Q: How does a small protein hold on to a surface that mixes greasy side chains, charged groups and exposed backbone, when every polar group it covers has to give up water? The target here is a DUF427 domain-containing protein from Flavobacteriaceae, and the binder is a 67-residue minibinder.

Target: MRKERKVPEWLKKSRESWSNTGEKRPPFATVPKDGQRSVWDFPRPPAIEKVNKPVLVKYDDHILAESKNALMVLETASPPTYYIPNSDIDTGFLVKMEGRTSMCEWKGSASYWALKINPSQPIAWLYPNPFTEFEALKDHIAFYPQNLECFVDGERVEAQPGAFYAGWITPDLTGPFKGEKGTEHW

Starting binder: SELEEFKRLLRQLREAVRRGDYERAMLLVDKMIEMVMSSDMFKEYIPEFYRLAEEVAKRRGLRFIVH

A: Swapping binder side chains shows which chemistry suits each spot. All structures and binding effects here are computed by a model, not measured. Each variant is built on the best design so far, the reference, and compared with it.

Q: Binder I33, in helix 2, rests against target T101 and M103. What does I33->Y do?

A: Predicted affinity falls sharply, and the model cannot place the binder reliably. A tyrosine ring is probably too bulky for the space isoleucine fills.

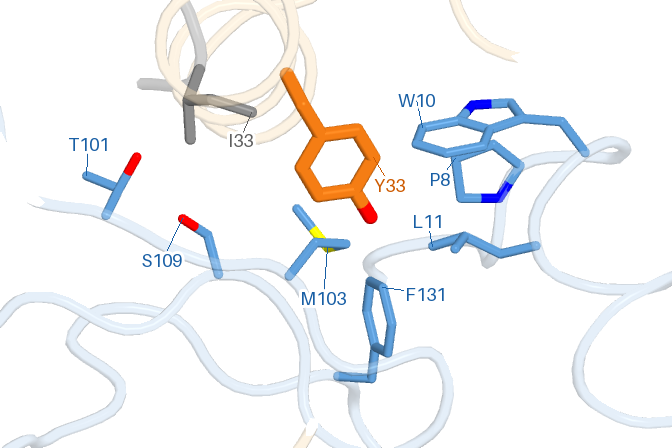
I33->Y near target T101, M103 and S109, with the old side chain gray, the new one orange and target residues blue. Only one of the repeated predictions is pictured each time, with dashes for its possible hydrogen bonds; the description keeps to bonds found in a majority of the models.

Q: Also in helix 2, D30 hydrogen-bonds to target T101 and the G99 backbone, while S38 has no lasting contact. What about D30->K with S38->W?

A: The pair badly underperforms in silico and leaves the binding mode uncertain. Lysine cannot accept hydrogen bonds as aspartate does, and tryptophan adds considerable bulk, so either could be responsible.

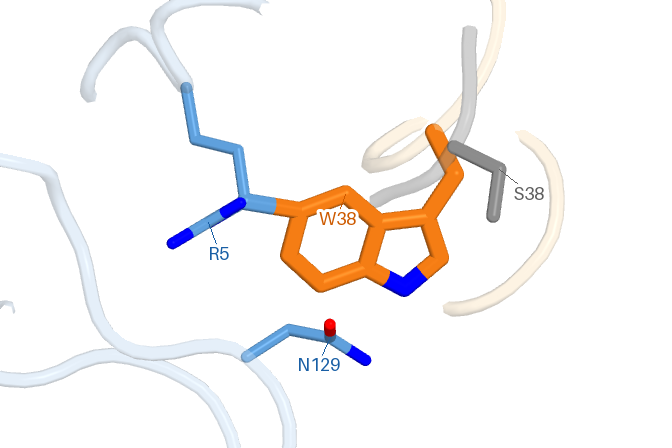
S38->W, with target R5 and N129.

Q: E34, on the same helix, makes no consistent contact in the starting design. How does E34->F fare?

A: It is far inferior by the score, with no dependable placement on the target. The starting contacts do not explain this, though a large nonpolar ring may be ill suited to polar surroundings.

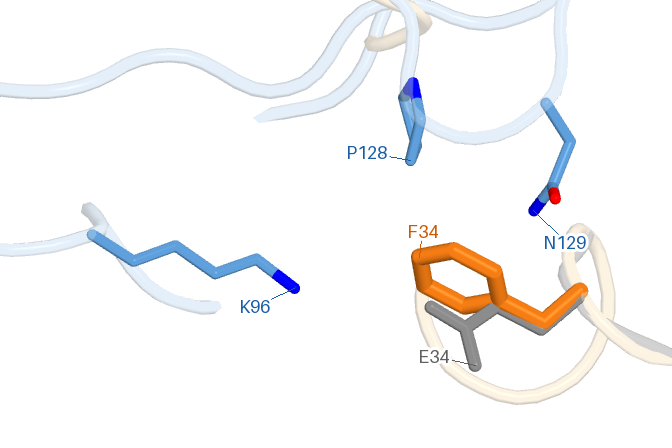
E34->F laid onto the reference pose, with target K96, P128 and N129.

Q: Binder M26 in helix 2 grazes target G99 and R100, and L62 in the binder's tail leans on R100. What comes of M26->L plus L62->F?

A: This variant outperforms the start in silico and becomes the reference. L26 meets target G99, F62 lies against R100, and binder F64 gains contact with target T101 and S102. An aromatic face may suit arginine's flat, charged group, but this comparison cannot separate the swaps.

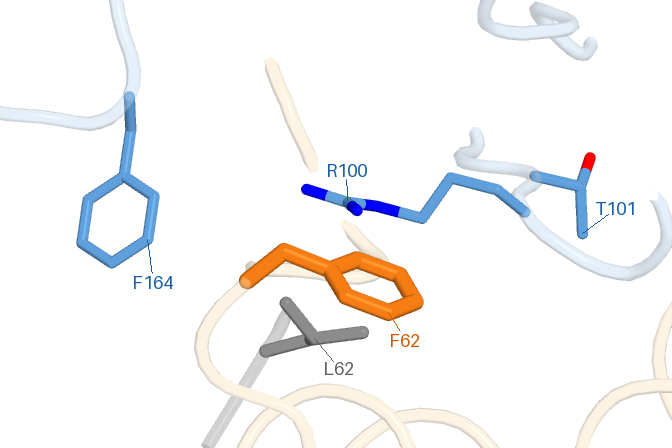
L62->F, with target R100, T101 and F164.

Q: With L26 now against target G99, what does the reversal L26->M do?

A: Predicted affinity rises, giving a new reference that differs from the start only by L62->F. That assigns the earlier gain to phenylalanine. M26 reaches both G99 and R100 on the target, perhaps because it is longer and more flexible than leucine.

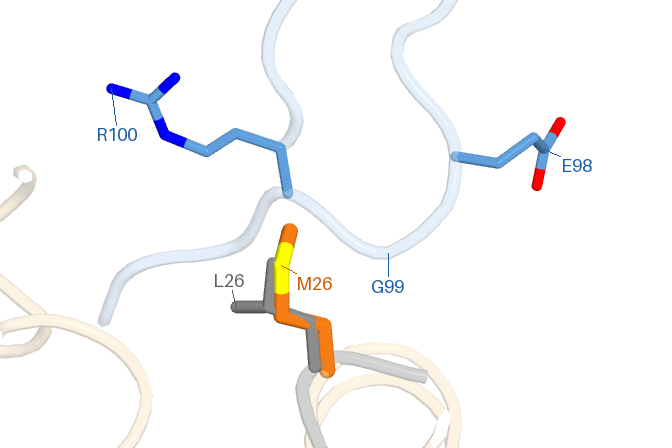
L26->M, with target E98, G99 and R100.

Q: What if the ring against target R100 gives way to an amide, F62->Q?

A: That is predicted to impair binding. Q62 still touches R100, but binder M26 no longer does. Glutamine probably offers arginine a poorer stacking surface than a ring.

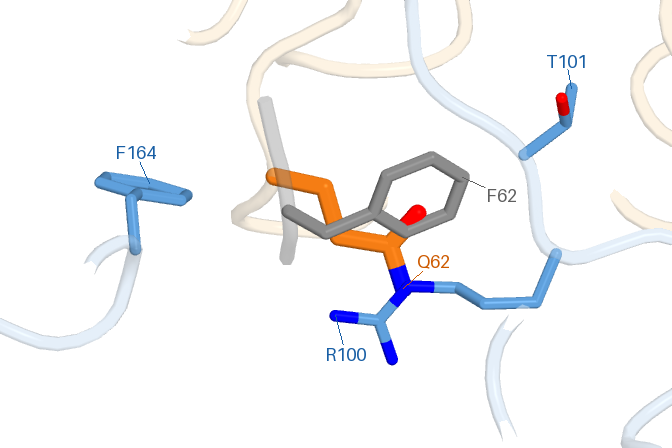
F62->Q, with target R100, T101 and F164.

Q: Further along the tail, F64 covers target S102 and M103 and forms a backbone hydrogen bond with M103. How does F64->T compare?

A: It is inferior by the score. T64 keeps the backbone bond but loses the packing, which suggests that the ring adds something beyond pairing with the target strand.

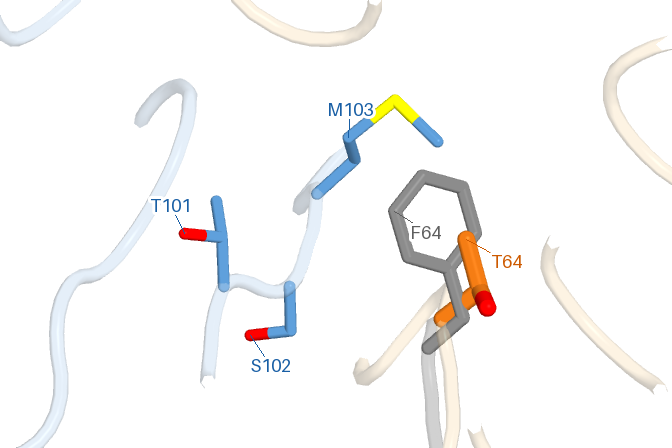
F64->T, with target T101, S102 and M103.

Q: Back in helix 2, L27 sits against target E98. What follows from L27->D?

A: Predicted affinity falls steeply. D27 only skims target E98 and G99. The likely costs are lost nonpolar contact and a negative charge placed near a glutamate.

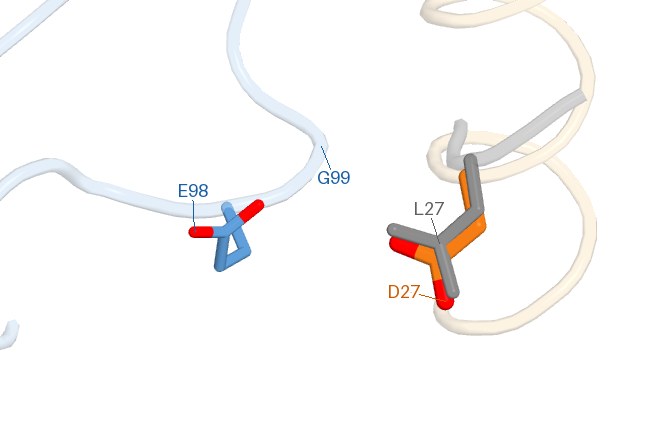
L27->D, with target E98 and G99.

Q: In this reference, binder E34 forms a salt bridge with target R5 and a hydrogen bond with S109. A helical turn away, M37 nestles among target W10, L11, M103, G108 and F131. What about E34->A with M37->V?

A: Together they underperform in silico. A34 loses the polar links, and V37 reaches only target M103 and F131. Both side chains may be too short, and their shares of the loss are unresolved.

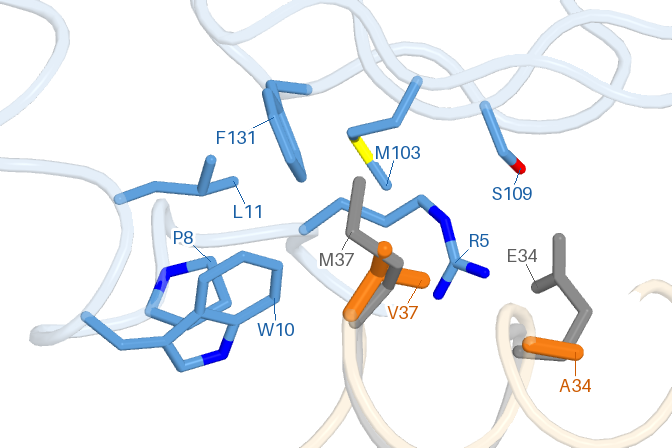
M37->V and E34->A, with target R5, W10, L11, M103, S109 and F131.

Q: Binder M26 contacts target G99 and R100. What happens when M26->G removes the side chain?

A: Predicted affinity is about unchanged, and the reference keeps methionine. G26 hardly reaches target G99, while binder D30 gains hydrogen bonds to target G99 and T101. Those may compensate, or methionine's contacts may be worth little. Since glycine does as well, leucine's earlier disadvantage may reflect awkward shape more than short reach.

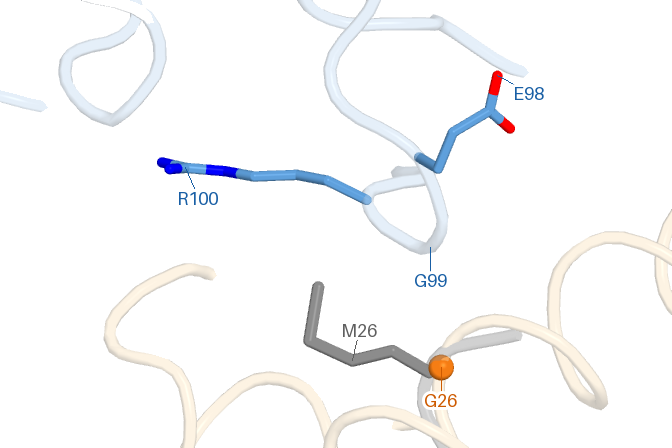
M26->G, with target E98, G99 and R100.

Q: In the tail, F62 lies on target R100, while R63 touches target F164 and hydrogen-bonds to Y165. How do F62->A and R63->K do together?

A: They are predicted to impair binding severely. A62 makes only glancing contact with the target, and K63 stays against F164 without the bond to Y165. Losing either the ring or arginine's hydrogen-bonding group could account for it.

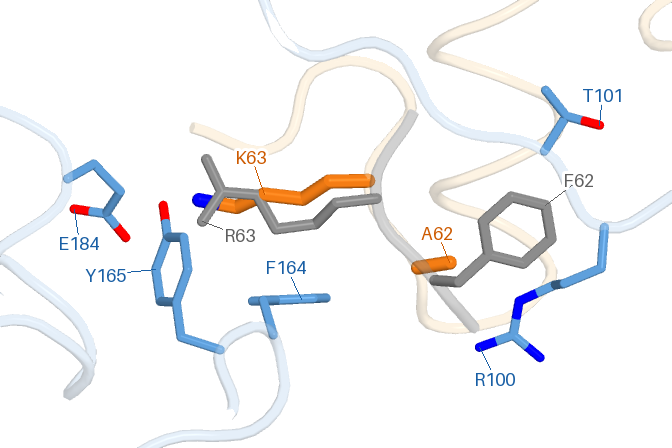
R63->K and F62->A, with target R100, F164, Y165 and E184.

Q: Binder M37 occupies the nonpolar patch around target L11, M103 and F131. What does M37->W give?

A: A variant that is far inferior by the score. W37 keeps target M103 and F131 but trades W10, L11 and G108 for R5 and P8. Binder V36 and D40 also lose hydrogen bonds to target W10 and E9, as though the rigid indole pushes that helix away.

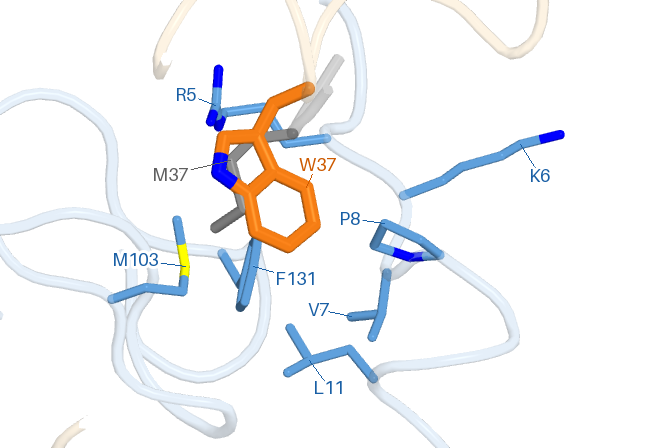
M37->W, with target R5, P8, L11, M103 and F131.

Q: F49, in binder helix 3, has no regular partner on the target. And F49->Y?

A: Predicted affinity rises, and Y49 joins the reference. The tyrosine just brushes target M103, and binder I33 gains contact with target T101. Such small changes do not clearly explain the gain.

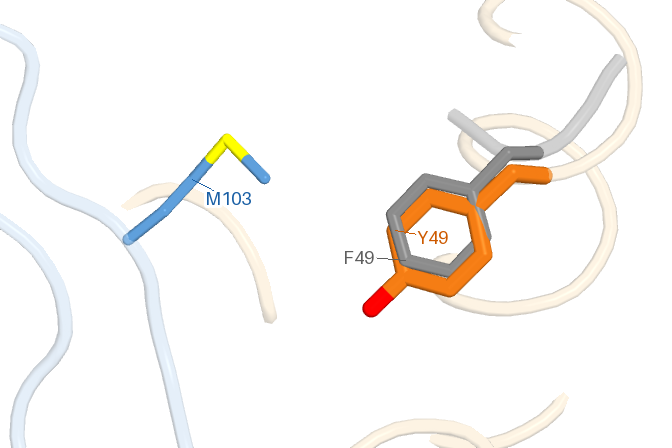
F49->Y, with target M103.

Q: D40, in the loop after helix 2, touches target P8 and E9 and hydrogen-bonds to the E9 backbone, close to that residue's negative charge. What is the effect of D40->Y?

A: It underperforms in silico. Y40 only grazes target V7, P8 and E9, and binder V36 loses its bond to target W10. These hydrogen bonds seem to matter more than relief from charge repulsion.

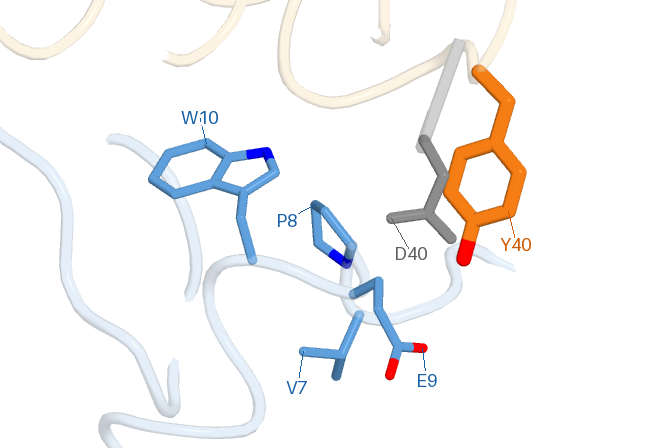
D40->Y, with target V7, P8, E9 and W10.

Q: Binder R63 now has a salt bridge to target E184, alongside its contacts with F164 and Y165. How does R63->I rank?

A: It is inferior by the score. I63 retains contact with target F164 but makes neither polar link. Nonpolar contact apparently supplies only part of what arginine offers.

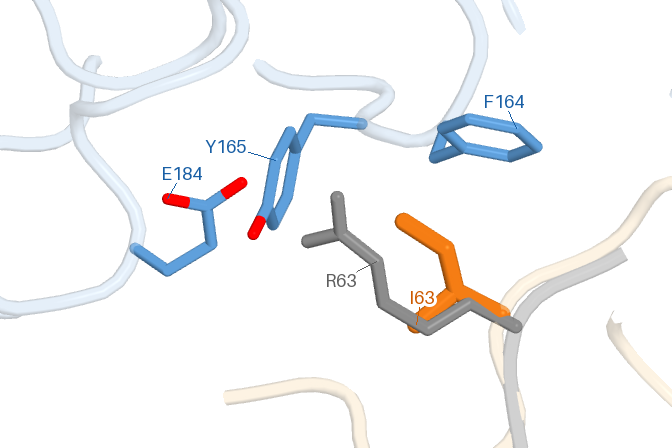
R63->I, with target F164, Y165 and E184.

Q: Y50, in helix 3, holds no stable target contact in this reference. What does Y50->I do?

A: It is predicted to improve binding and is carried forward. I50 touches both W10 and M103 on the target, and binder F64 regains target T101. The compact, branched side chain probably fits this nonpolar surface more readily than tyrosine.

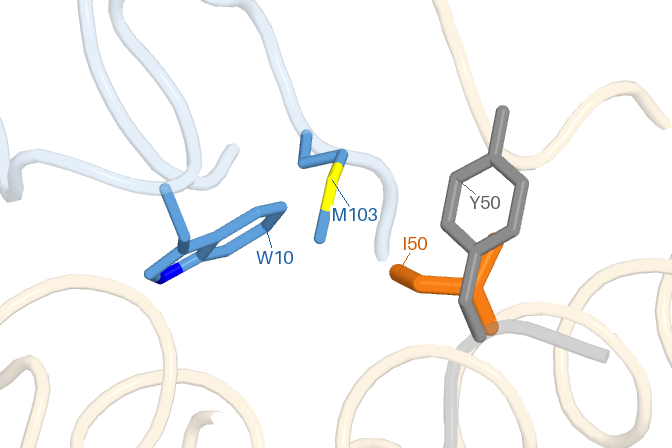
Y50->I, with target W10 and M103.

Q: Binder D30 currently rests on target G99 and T101 without a steady hydrogen bond. What about the similarly shaped leucine, D30->L?

A: Predicted affinity falls a long way. L30 touches the same residues, though binder L27 loses target E98 and binder F64 loses target T101. Aspartate hydrogen-bonds here in several other variants, so leucine may be covering polar groups that it cannot satisfy.

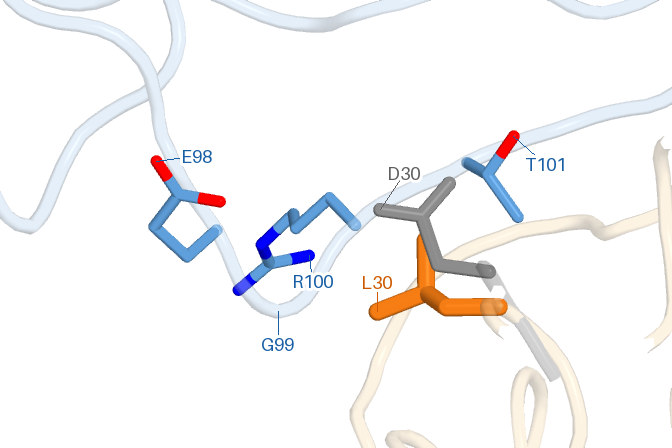
D30->L, with target E98, G99, R100 and T101.

Q: Binder F64 lies along target T101 to M103. The terminal H67 touches target W18 and hydrogen-bonds with E105 and K107. What results from F64->Q with H67->W?

A: The variant underperforms heavily in silico. Q64 leaves the strand and merely brushes target F164, while W67 takes over the backbone pairing with target M103. The tail appears to slip out of register, which cannot be pinned on either swap alone.

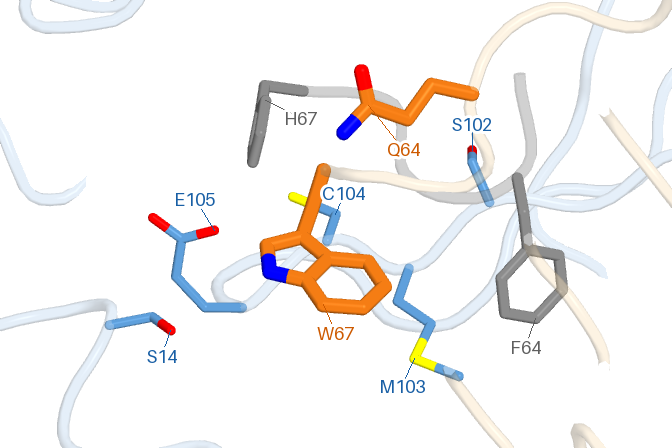
H67->W and F64->Q, with the reference binder laid onto the new pose near target S102, M103, C104 and E105.

Q: Which design is best overall?

A: The one carrying F49->Y, Y50->I and L62->F. It is far superior to the start by the score, and its interface is predicted with confidence.

Final binder: SELEEFKRLLRQLREAVRRGDYERAMLLVDKMIEMVMSSDMFKEYIPEYIRLAEEVAKRRGFRFIVH

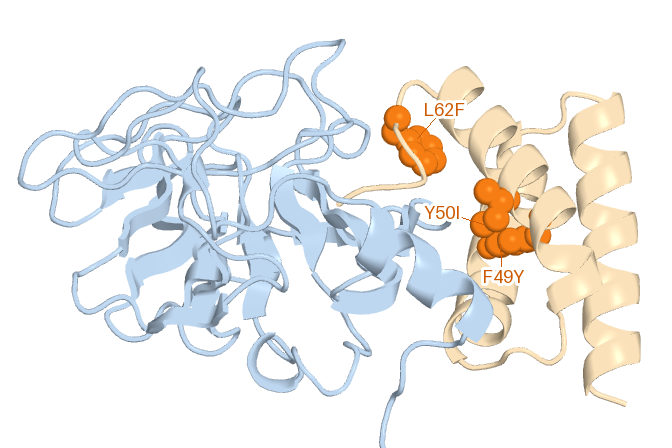
The final complex, with the target pale blue, the binder pale orange and the side chains that differ from the start as orange spheres.

Q: What does this target want from a binder?

A: The predictions favor a nonpolar center of moderate-sized side chains: binder I33, M37 and I50 around target M103, with I50 also reaching W10. Tyrosine is preferred to phenylalanine at binder position 49, for unclear reasons. In the tail, they favor backbone pairing of F64 and V66 with target M103, aromatic rings at 62 and 64, and an arginine at 63 that can reach target Y165 and E184.

Around that center, they favor leucine at binder position 27, aspartates at 30 and 40 near the target's backbone, and glutamate at 34, while 26 accepts methionine or glycine. They argue against large rings at 33, 34, 37 and 40, leucine at 30, a negative charge beside target E98, and smaller or polar replacements for the tail's phenylalanines.